User: How does a binder grip a surface where acidic side chains surround a few nonpolar and aromatic ones? My target is a Halobacterial output domain-containing protein from Natronoarchaeum, and I have an 86-residue minibinder.

Target: MPITNAPTHVDFDAAAATELAREQSDDRVIVAAEYTVEEFQVLYASDRVLEEYDDPGALDDVGDRLHSYMHVDFTERKLFEDLYPPAKETRGFVTYTDYTTVVRVLDGAEGLYLSFEPGVAVTPIVDEVADIVTQ

Starting binder: SEAERRIREIYRELERIVEELEREVEELGDRAAELYLEGLEEDFEIFKRAIEEGKSPKRVFRYARLAYNIADILKQKIEAVRRRRQ

A model of the two together, with the target as the first chain:
């Protein structure tokens, strides 16, 4: 059974955004997580993630490493807003790798991390998730 | 304890890193470096607050990792700016 945890760190409806991402991707979300500068929590992890990490401590360690990179998003967004003055806000970042496509959607100092199987068309998903995250 | 000793070592090291980078960024006058320094200073404050509030060593080490990571990025940005100005 996949992991599902209630969000506790962000104000936006991260549970609804995660469900939307799963529906829109035909259930091809690998991991969903909420994060701020200070906190990171996995909200959803597919069965395939659970197969790779038998030890819950190992999954926590991977999350801690991920958070140490992703928390920098809140600085990086400011750099882009400074570089492109007409931009009012940075909506997020997309990283395409040969293993996964990672979407991170931001609202102020809060974020939603979503990883997808490669090949998922993420632009319409980002748009709908951003509508939830920025409400 | 070993955790307390390690935390004190990390505190001294991060304090030294932050102070050095504050000086370098001030001398540099680069906007991107200033923004990374703000992020590093925030991470360092979170780390200090965790110690003051008596958070577990695991939590304190985690916050230290956040600070170290952004500090490494800031060092790279400073070096890149200096190379451009040579």
């Amino acid at each position: 059974m996949p992991i599902t945890n209630a969000p506790t760190h962000v104000d936006f409806d991260a549970a609804a955004a995660t469900e939307l991402a799963r529906e829109q991707s035909d259930d091809r979300v690998i991991v969903a997580a909420e994060y701020t500068v200070e906190e990171f929590q996995v909200l959803y992890a597919s069965d395939r993630v659970l197969e790779e990490y038998d030890d819950p401590g190992a999954l926590d360690d991977v999350g801690d490493r991920l958070h140490s990179y992703m928390h920098v998003d809140f600085t990086e967004r400011k750099l882009f807003e400074d570089l492109y003055p007409p931009a009012k806000e940075t909506r997020g970042f997309v990283t395409y790798t040969d293993y996964t496509t990672v979407v991170r959607v931001l609202d102020g100092a809060e974020g939603l991390y979503l990883s997808f199987e490669p090949g998922v068309a993420v632009t319409p998903i980002v748009d709908e998730v951003a509508d939830i995250v920025t409400q | 304890s070993e955790a307390e000793r390690r935390i004190r070592e990390i505190y001294r090291e991060l304090e030294r890193i932050v102070e050095e980078l504050e000086r370098e960024v001030e001398e540099l006058g680069d906007r991107a470096a200033e923004l990374y320094l703000e992020g590093l200073e925030e991470d360092f404050e979170i780390f200090k607050r965790a110690i003051e509030e008596g958070k577990s060593p695991k939590r304190v080490f985690r916050y230290a990792r956040l600070a170290y990571n952004i500090a490494d990025i800031l060092k790279q940005k400073i070096e890149a700016v200096r190379r451009r100005r040579q």

Model: It has to bury the nonpolar groups while leaving the carboxylates with partners or water. The binder's second and third helices face a helical stretch of the target and a loop, V37 to E39. All structures and binding changes here are computed by a model, not measured.

User: What affinity change is expected from the binder substitutions R62→N and R65→W?

Model: None to speak of is predicted. N62 adds a hydrogen bond to target D64, which arginine only lay against, and W65 keeps the contact with target S68 while reaching target R65. The extra contacts bring no clear benefit, so the starting design stays.

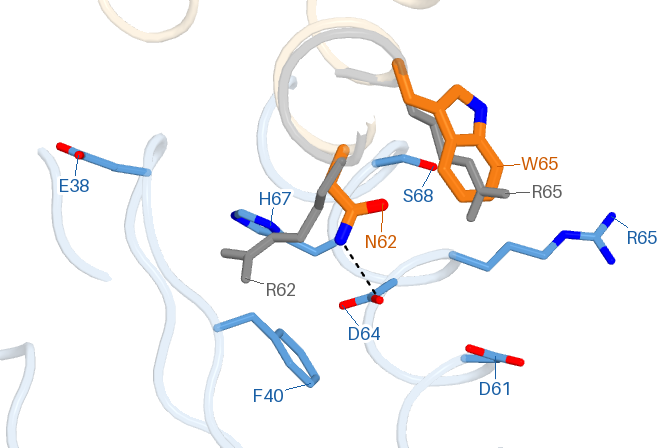
R62→N and R65→W near target D64, R65 and S68, with old side chains gray, new ones orange and target residues blue. Only one of the repeated predictions is pictured each time, with dashes for its possible hydrogen bonds; the text follows the consensus of the predictions, so the two can differ.

User: How do L35→I and R62→K alter recognition of the target?

Model: Predicted recognition improves. I35 keeps leucine's contacts with target K78 and L79 and adds D82. K62 forms a salt bridge with target D64 and a hydrogen bond to H67, while binder Y36 gains contact with target V72. Either substitution could be responsible, and both carry forward in the best design so far.

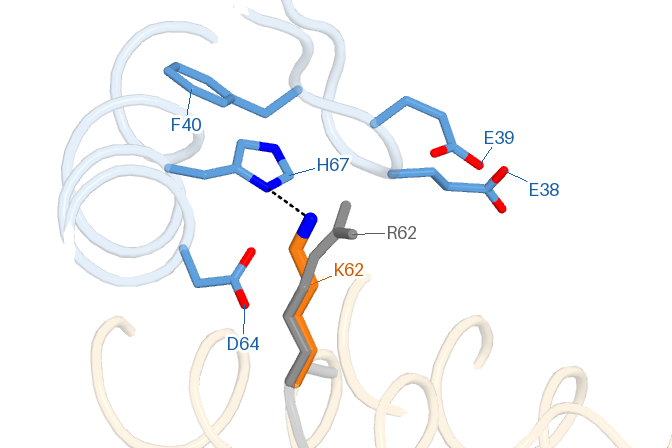
R62→K beside target D64 and H67.

User: Is binding enhanced by R31→K with K58→I?

Model: No, the model has it diminished. K31 preserves arginine's salt bridge to target D82, but I58 loses lysine's faint contact with target D64. Removing a positive charge near that carboxylate may be the cost.

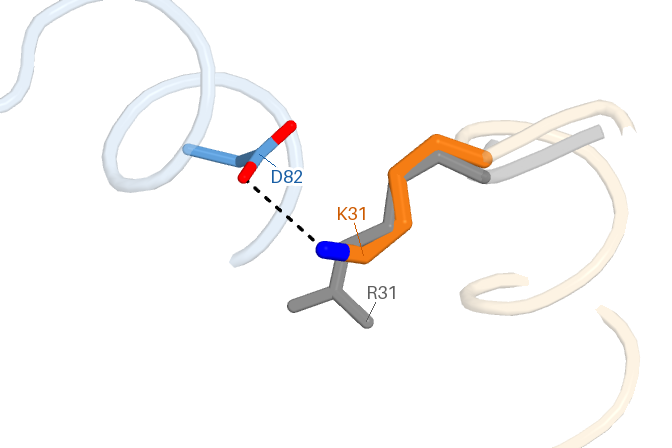
R31→K beside target D82.

User: Do K58→R and Y63→M weaken or strengthen the association?

Model: Neither, by prediction. R58 makes a salt bridge with target D64, but M63 only grazes target E38, where tyrosine packed and hydrogen-bonded to the backbone. A gain and a loss may cancel, and neither substitution is kept.

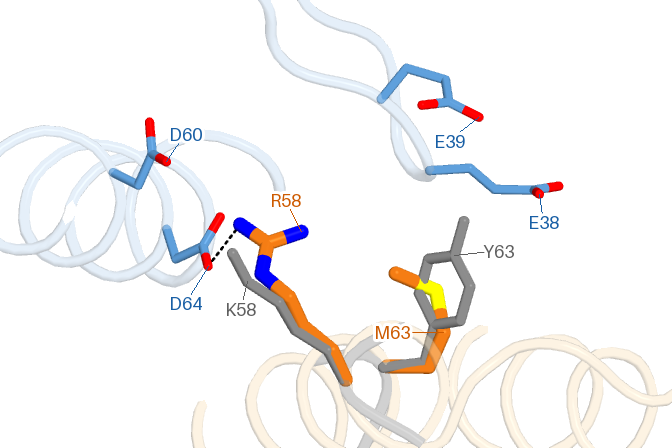
K58→R and Y63→M with target E38, E39, D60 and D64.

User: Could R31→K, I35→L, Y63→W and K77→E boost binding?

Model: No, they likely reduce it in the model. W63 retains tyrosine's contacts, but K31 lacks the salt bridge to target D82 this time, and L35 no longer reaches that residue. E77 loses a faint contact with target L79 and brings negative charge to an acidic surface. The blame cannot be divided.

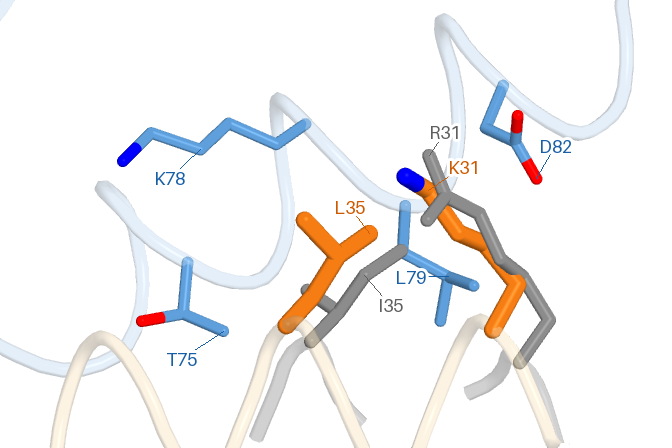
I35→L and R31→K near target K78, L79 and D82.

User: What is the expected affinity change for R31→H, I35→L, E42→R and R49→K?

Model: A predicted decrease. R42 gains contact with target V37, but H31 trades the salt bridge to target D82 for a hydrogen bond, and K49 loses the one to target E38. L35 again falls short of D82. Arginine's reach and charge may matter at both 31 and 49.

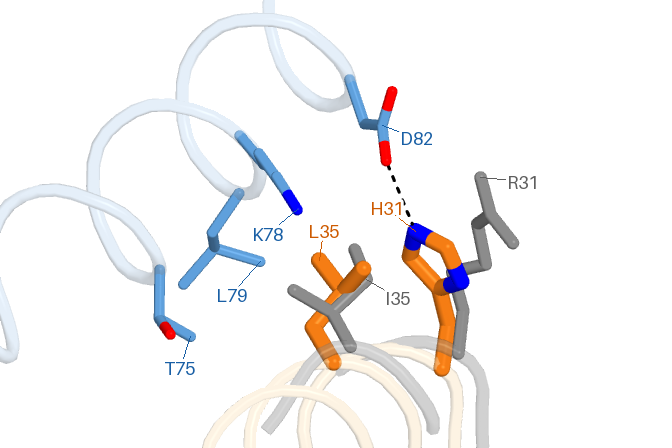
I35→L and R31→H with target T75, K78, L79 and D82.

User: How is recognition affected by R31→T, I46→V, Y63→N and I73→M?

Model: It worsens in the prediction. M73 still meets target V72, but the shorter side chains withdraw: T31 hardly reaches target D82, V46 keeps target E38 but loses V37, and N63 leaves E38 altogether. Lost reach is a plausible common cause.

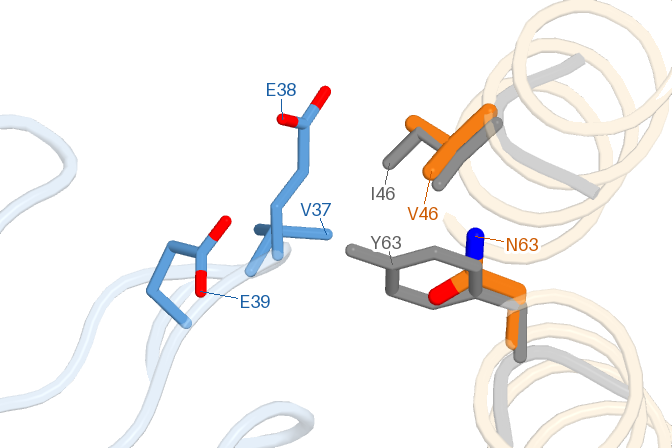
I46→V and Y63→N at target V37, E38 and E39.

User: Does the variant with I46→A and K77→R bind better?

Model: No, predicted binding is greatly diminished. The model cannot place this binder reliably, so there are no new contacts to read. I46 covered target V37 and E38, whereas K77 only brushed target L79, which makes the truncation to alanine the likelier cause.

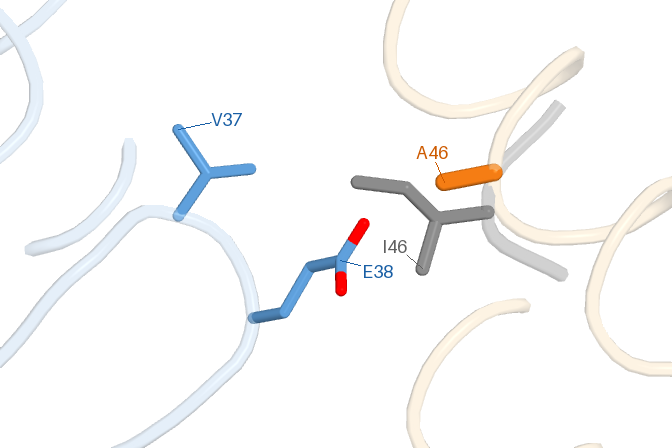
I46→A with target V37 and E38.

User: Is the association weaker or stronger with R59→F and Y63→D?

Model: Much weaker, by prediction, and again the binding arrangement is uncertain. Phenylalanine cannot replace arginine's salt bridge to target E39, and aspartate puts a negative charge where tyrosine met target E38. Both plausibly clash with this acidic loop.

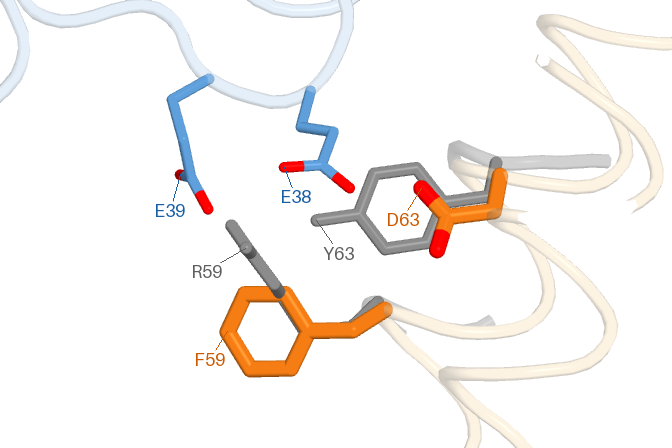
R59→F and Y63→D with target E38 and E39.

User: Might R31→N and I46→M boost binding?

Model: No, computed binding likely falls. N31 offers target D82 a hydrogen bond in place of a salt bridge. M46 touches target V37 and E38 as isoleucine did, yet binder Y63 loses its bond to the E38 backbone. Lost charge or altered loop packing could explain it.

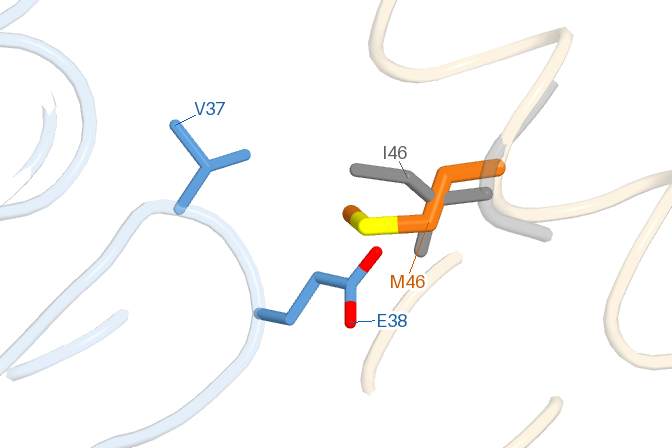
I46→M against target V37 and E38.

User: What should K58→R with N69→V do to affinity?

Model: A large increase is predicted. R58 forms a salt bridge with target D64, while binder K62 gives up its own. V69 packs against target S68 and Y69, which asparagine only skimmed, and a nonpolar side chain should suit that aromatic ring. Since K58→R brought no net gain alongside Y63→M, valine may matter more, though it is never tested alone. Both enter the best design so far.

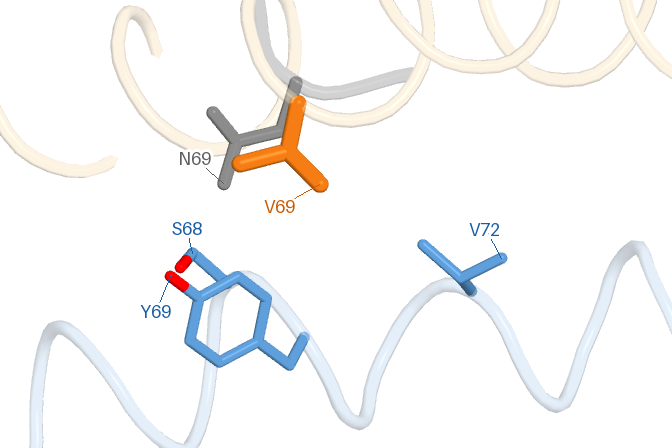
N69→V near target S68, Y69 and V72.

User: How does recognition change with A32→L, Y36→W, E42→D and R65→Y?

Model: It worsens sharply in the model. L32 extends contact over target L79, D82 and L83, but W36 loses tyrosine's hydrogen bond to target E76. D42 drops a faint contact with target V37, and Y65 keeps target S68 but loses target R65. Binder D43 also parts from target H71, so the added bulk may shift the helices.

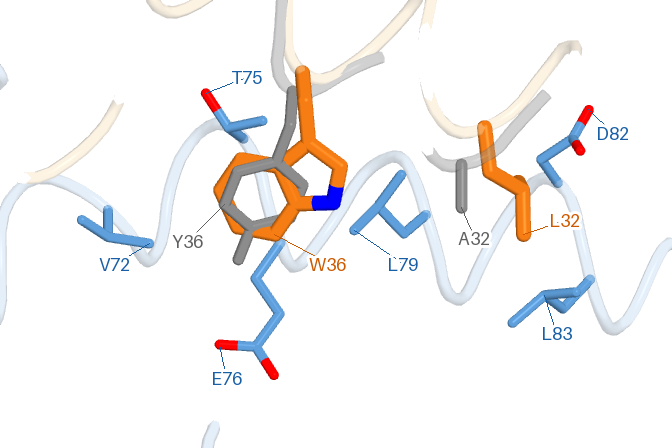
Y36→W and A32→L with target V72, E76, L79, D82 and L83.

User: Do I35→L and R59→N enhance binding?

Model: No, it is expected to diminish. N59 loses the salt bridge to target E39. As in the other variants restoring leucine, L35 misses target D82 and binder Y36 loses target V72, suggesting that isoleucine's branching seats this helix better.

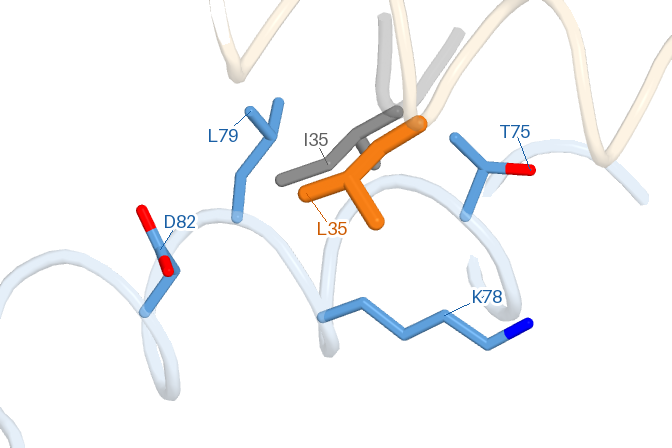
I35→L beside target K78, L79 and D82.

User: Do G39→A, R59→K, A64→G and L66→H weaken or strengthen the association?

Model: They strengthen it, as modelled. A39 rests on target T75, which glycine scarcely reached, and K59 preserves the salt bridge to target E39. H66 keeps leucine's packing on target H67, S68 and H71 while adding hydrogen bonds to S68 and the V37 backbone. Position 64 has no steady contact either way. Histidine's polar ring is an attractive explanation, but is not isolated. All four join the best design so far.

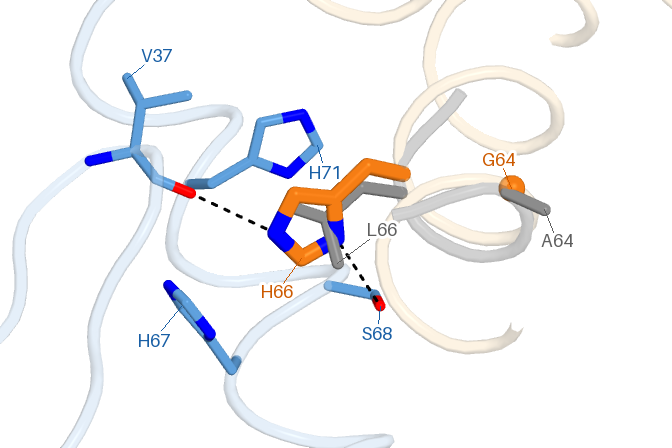
L66→H and A64→G with target V37, H67, S68 and H71.

User: Could binding get a boost from R31→K, Y63→V, I70→V and K77→G?

Model: No, a large drop is predicted. K31 keeps the salt bridge to target D82, but V63 abandons target E38 and V70 retreats from target H71 and V72. G77 loses faint contacts with target E76 and L79 and may loosen its helix. These losses probably add up.

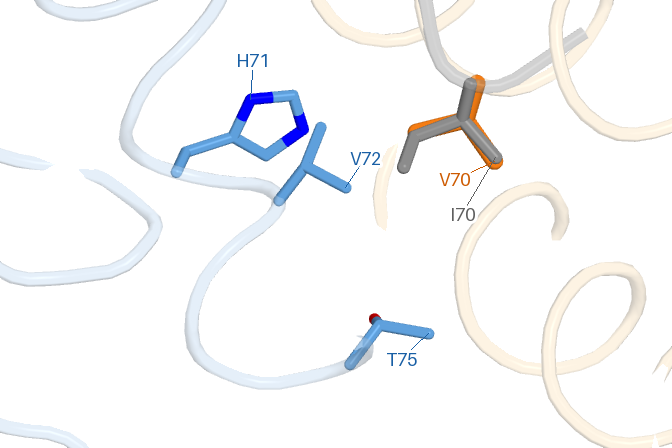
I70→V near target H71, V72 and T75.

User: What affinity change is expected for I35→F with I46→Y?

Model: A large computed decrease. F35 meets the same target residues as isoleucine, and Y46 adds target V37 to E38, so their own contacts don't explain it. Elsewhere, binder R49 and R58 lose salt bridges to target E38 and D60, respectively. The rings may be too bulky for the binder to settle.

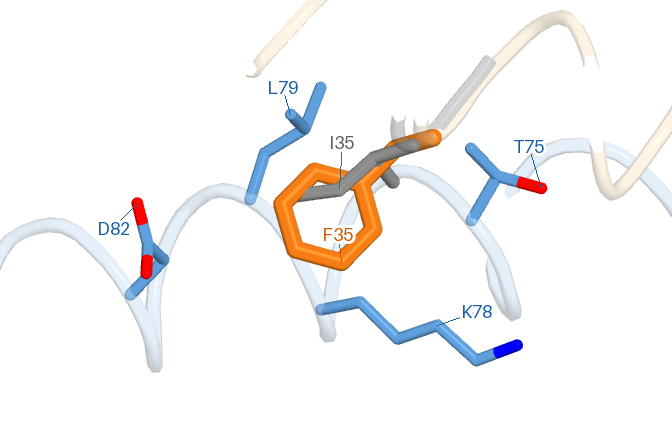
I35→F with target T75, K78, L79 and D82.

User: Which design is best overall, and what does this target want?

Model: The best carries L35→I, G39→A, K58→R, R59→K, R62→K, A64→G, L66→H and N69→V. It is predicted to bind far better than the start, with a confidently modelled interface.

Final binder: SEAERRIREIYRELERIVEELEREVEELGDRAAEIYLEALEEDFEIFKRAIEEGKSPRKVFKYGRHAYVIADILKQKIEAVRRRRQ

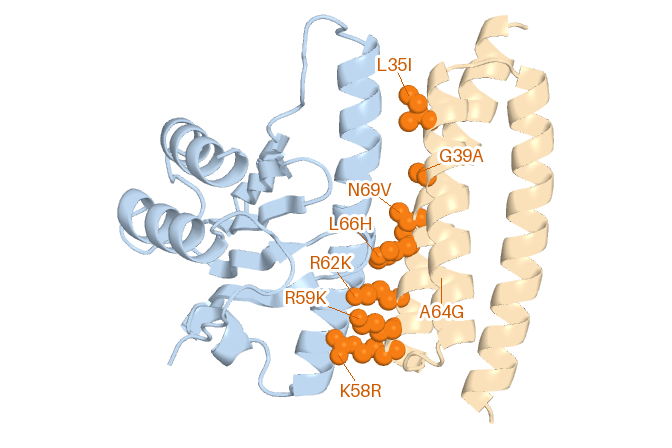
The whole final complex, with the target pale blue, the binder pale orange and side chains that differ from the start as orange spheres.

The predictions favor long, positive side chains facing the target's acids: binder R31 at D82, R49 at E38, R58 at D60 and D64, K59 at E39, and K62 at D64 and H67.

Between these, they favor compact nonpolar groups: binder I35 at target K78 and L79, A39 at T75, I46 at E38, V69 at Y69, and I70 and I73 at V72. Rings fit where they also hydrogen-bond, as binder Y36 does to target E76, Y63 to the E38 backbone, and H66 to S68 and the V37 backbone.

Because the substitutions come in groups, each preference is an inference. The predictions argue against removing those positive charges, adding acids near the target's own, shortening binder positions 46, 63 or 70, and putting large rings at 35 and 46.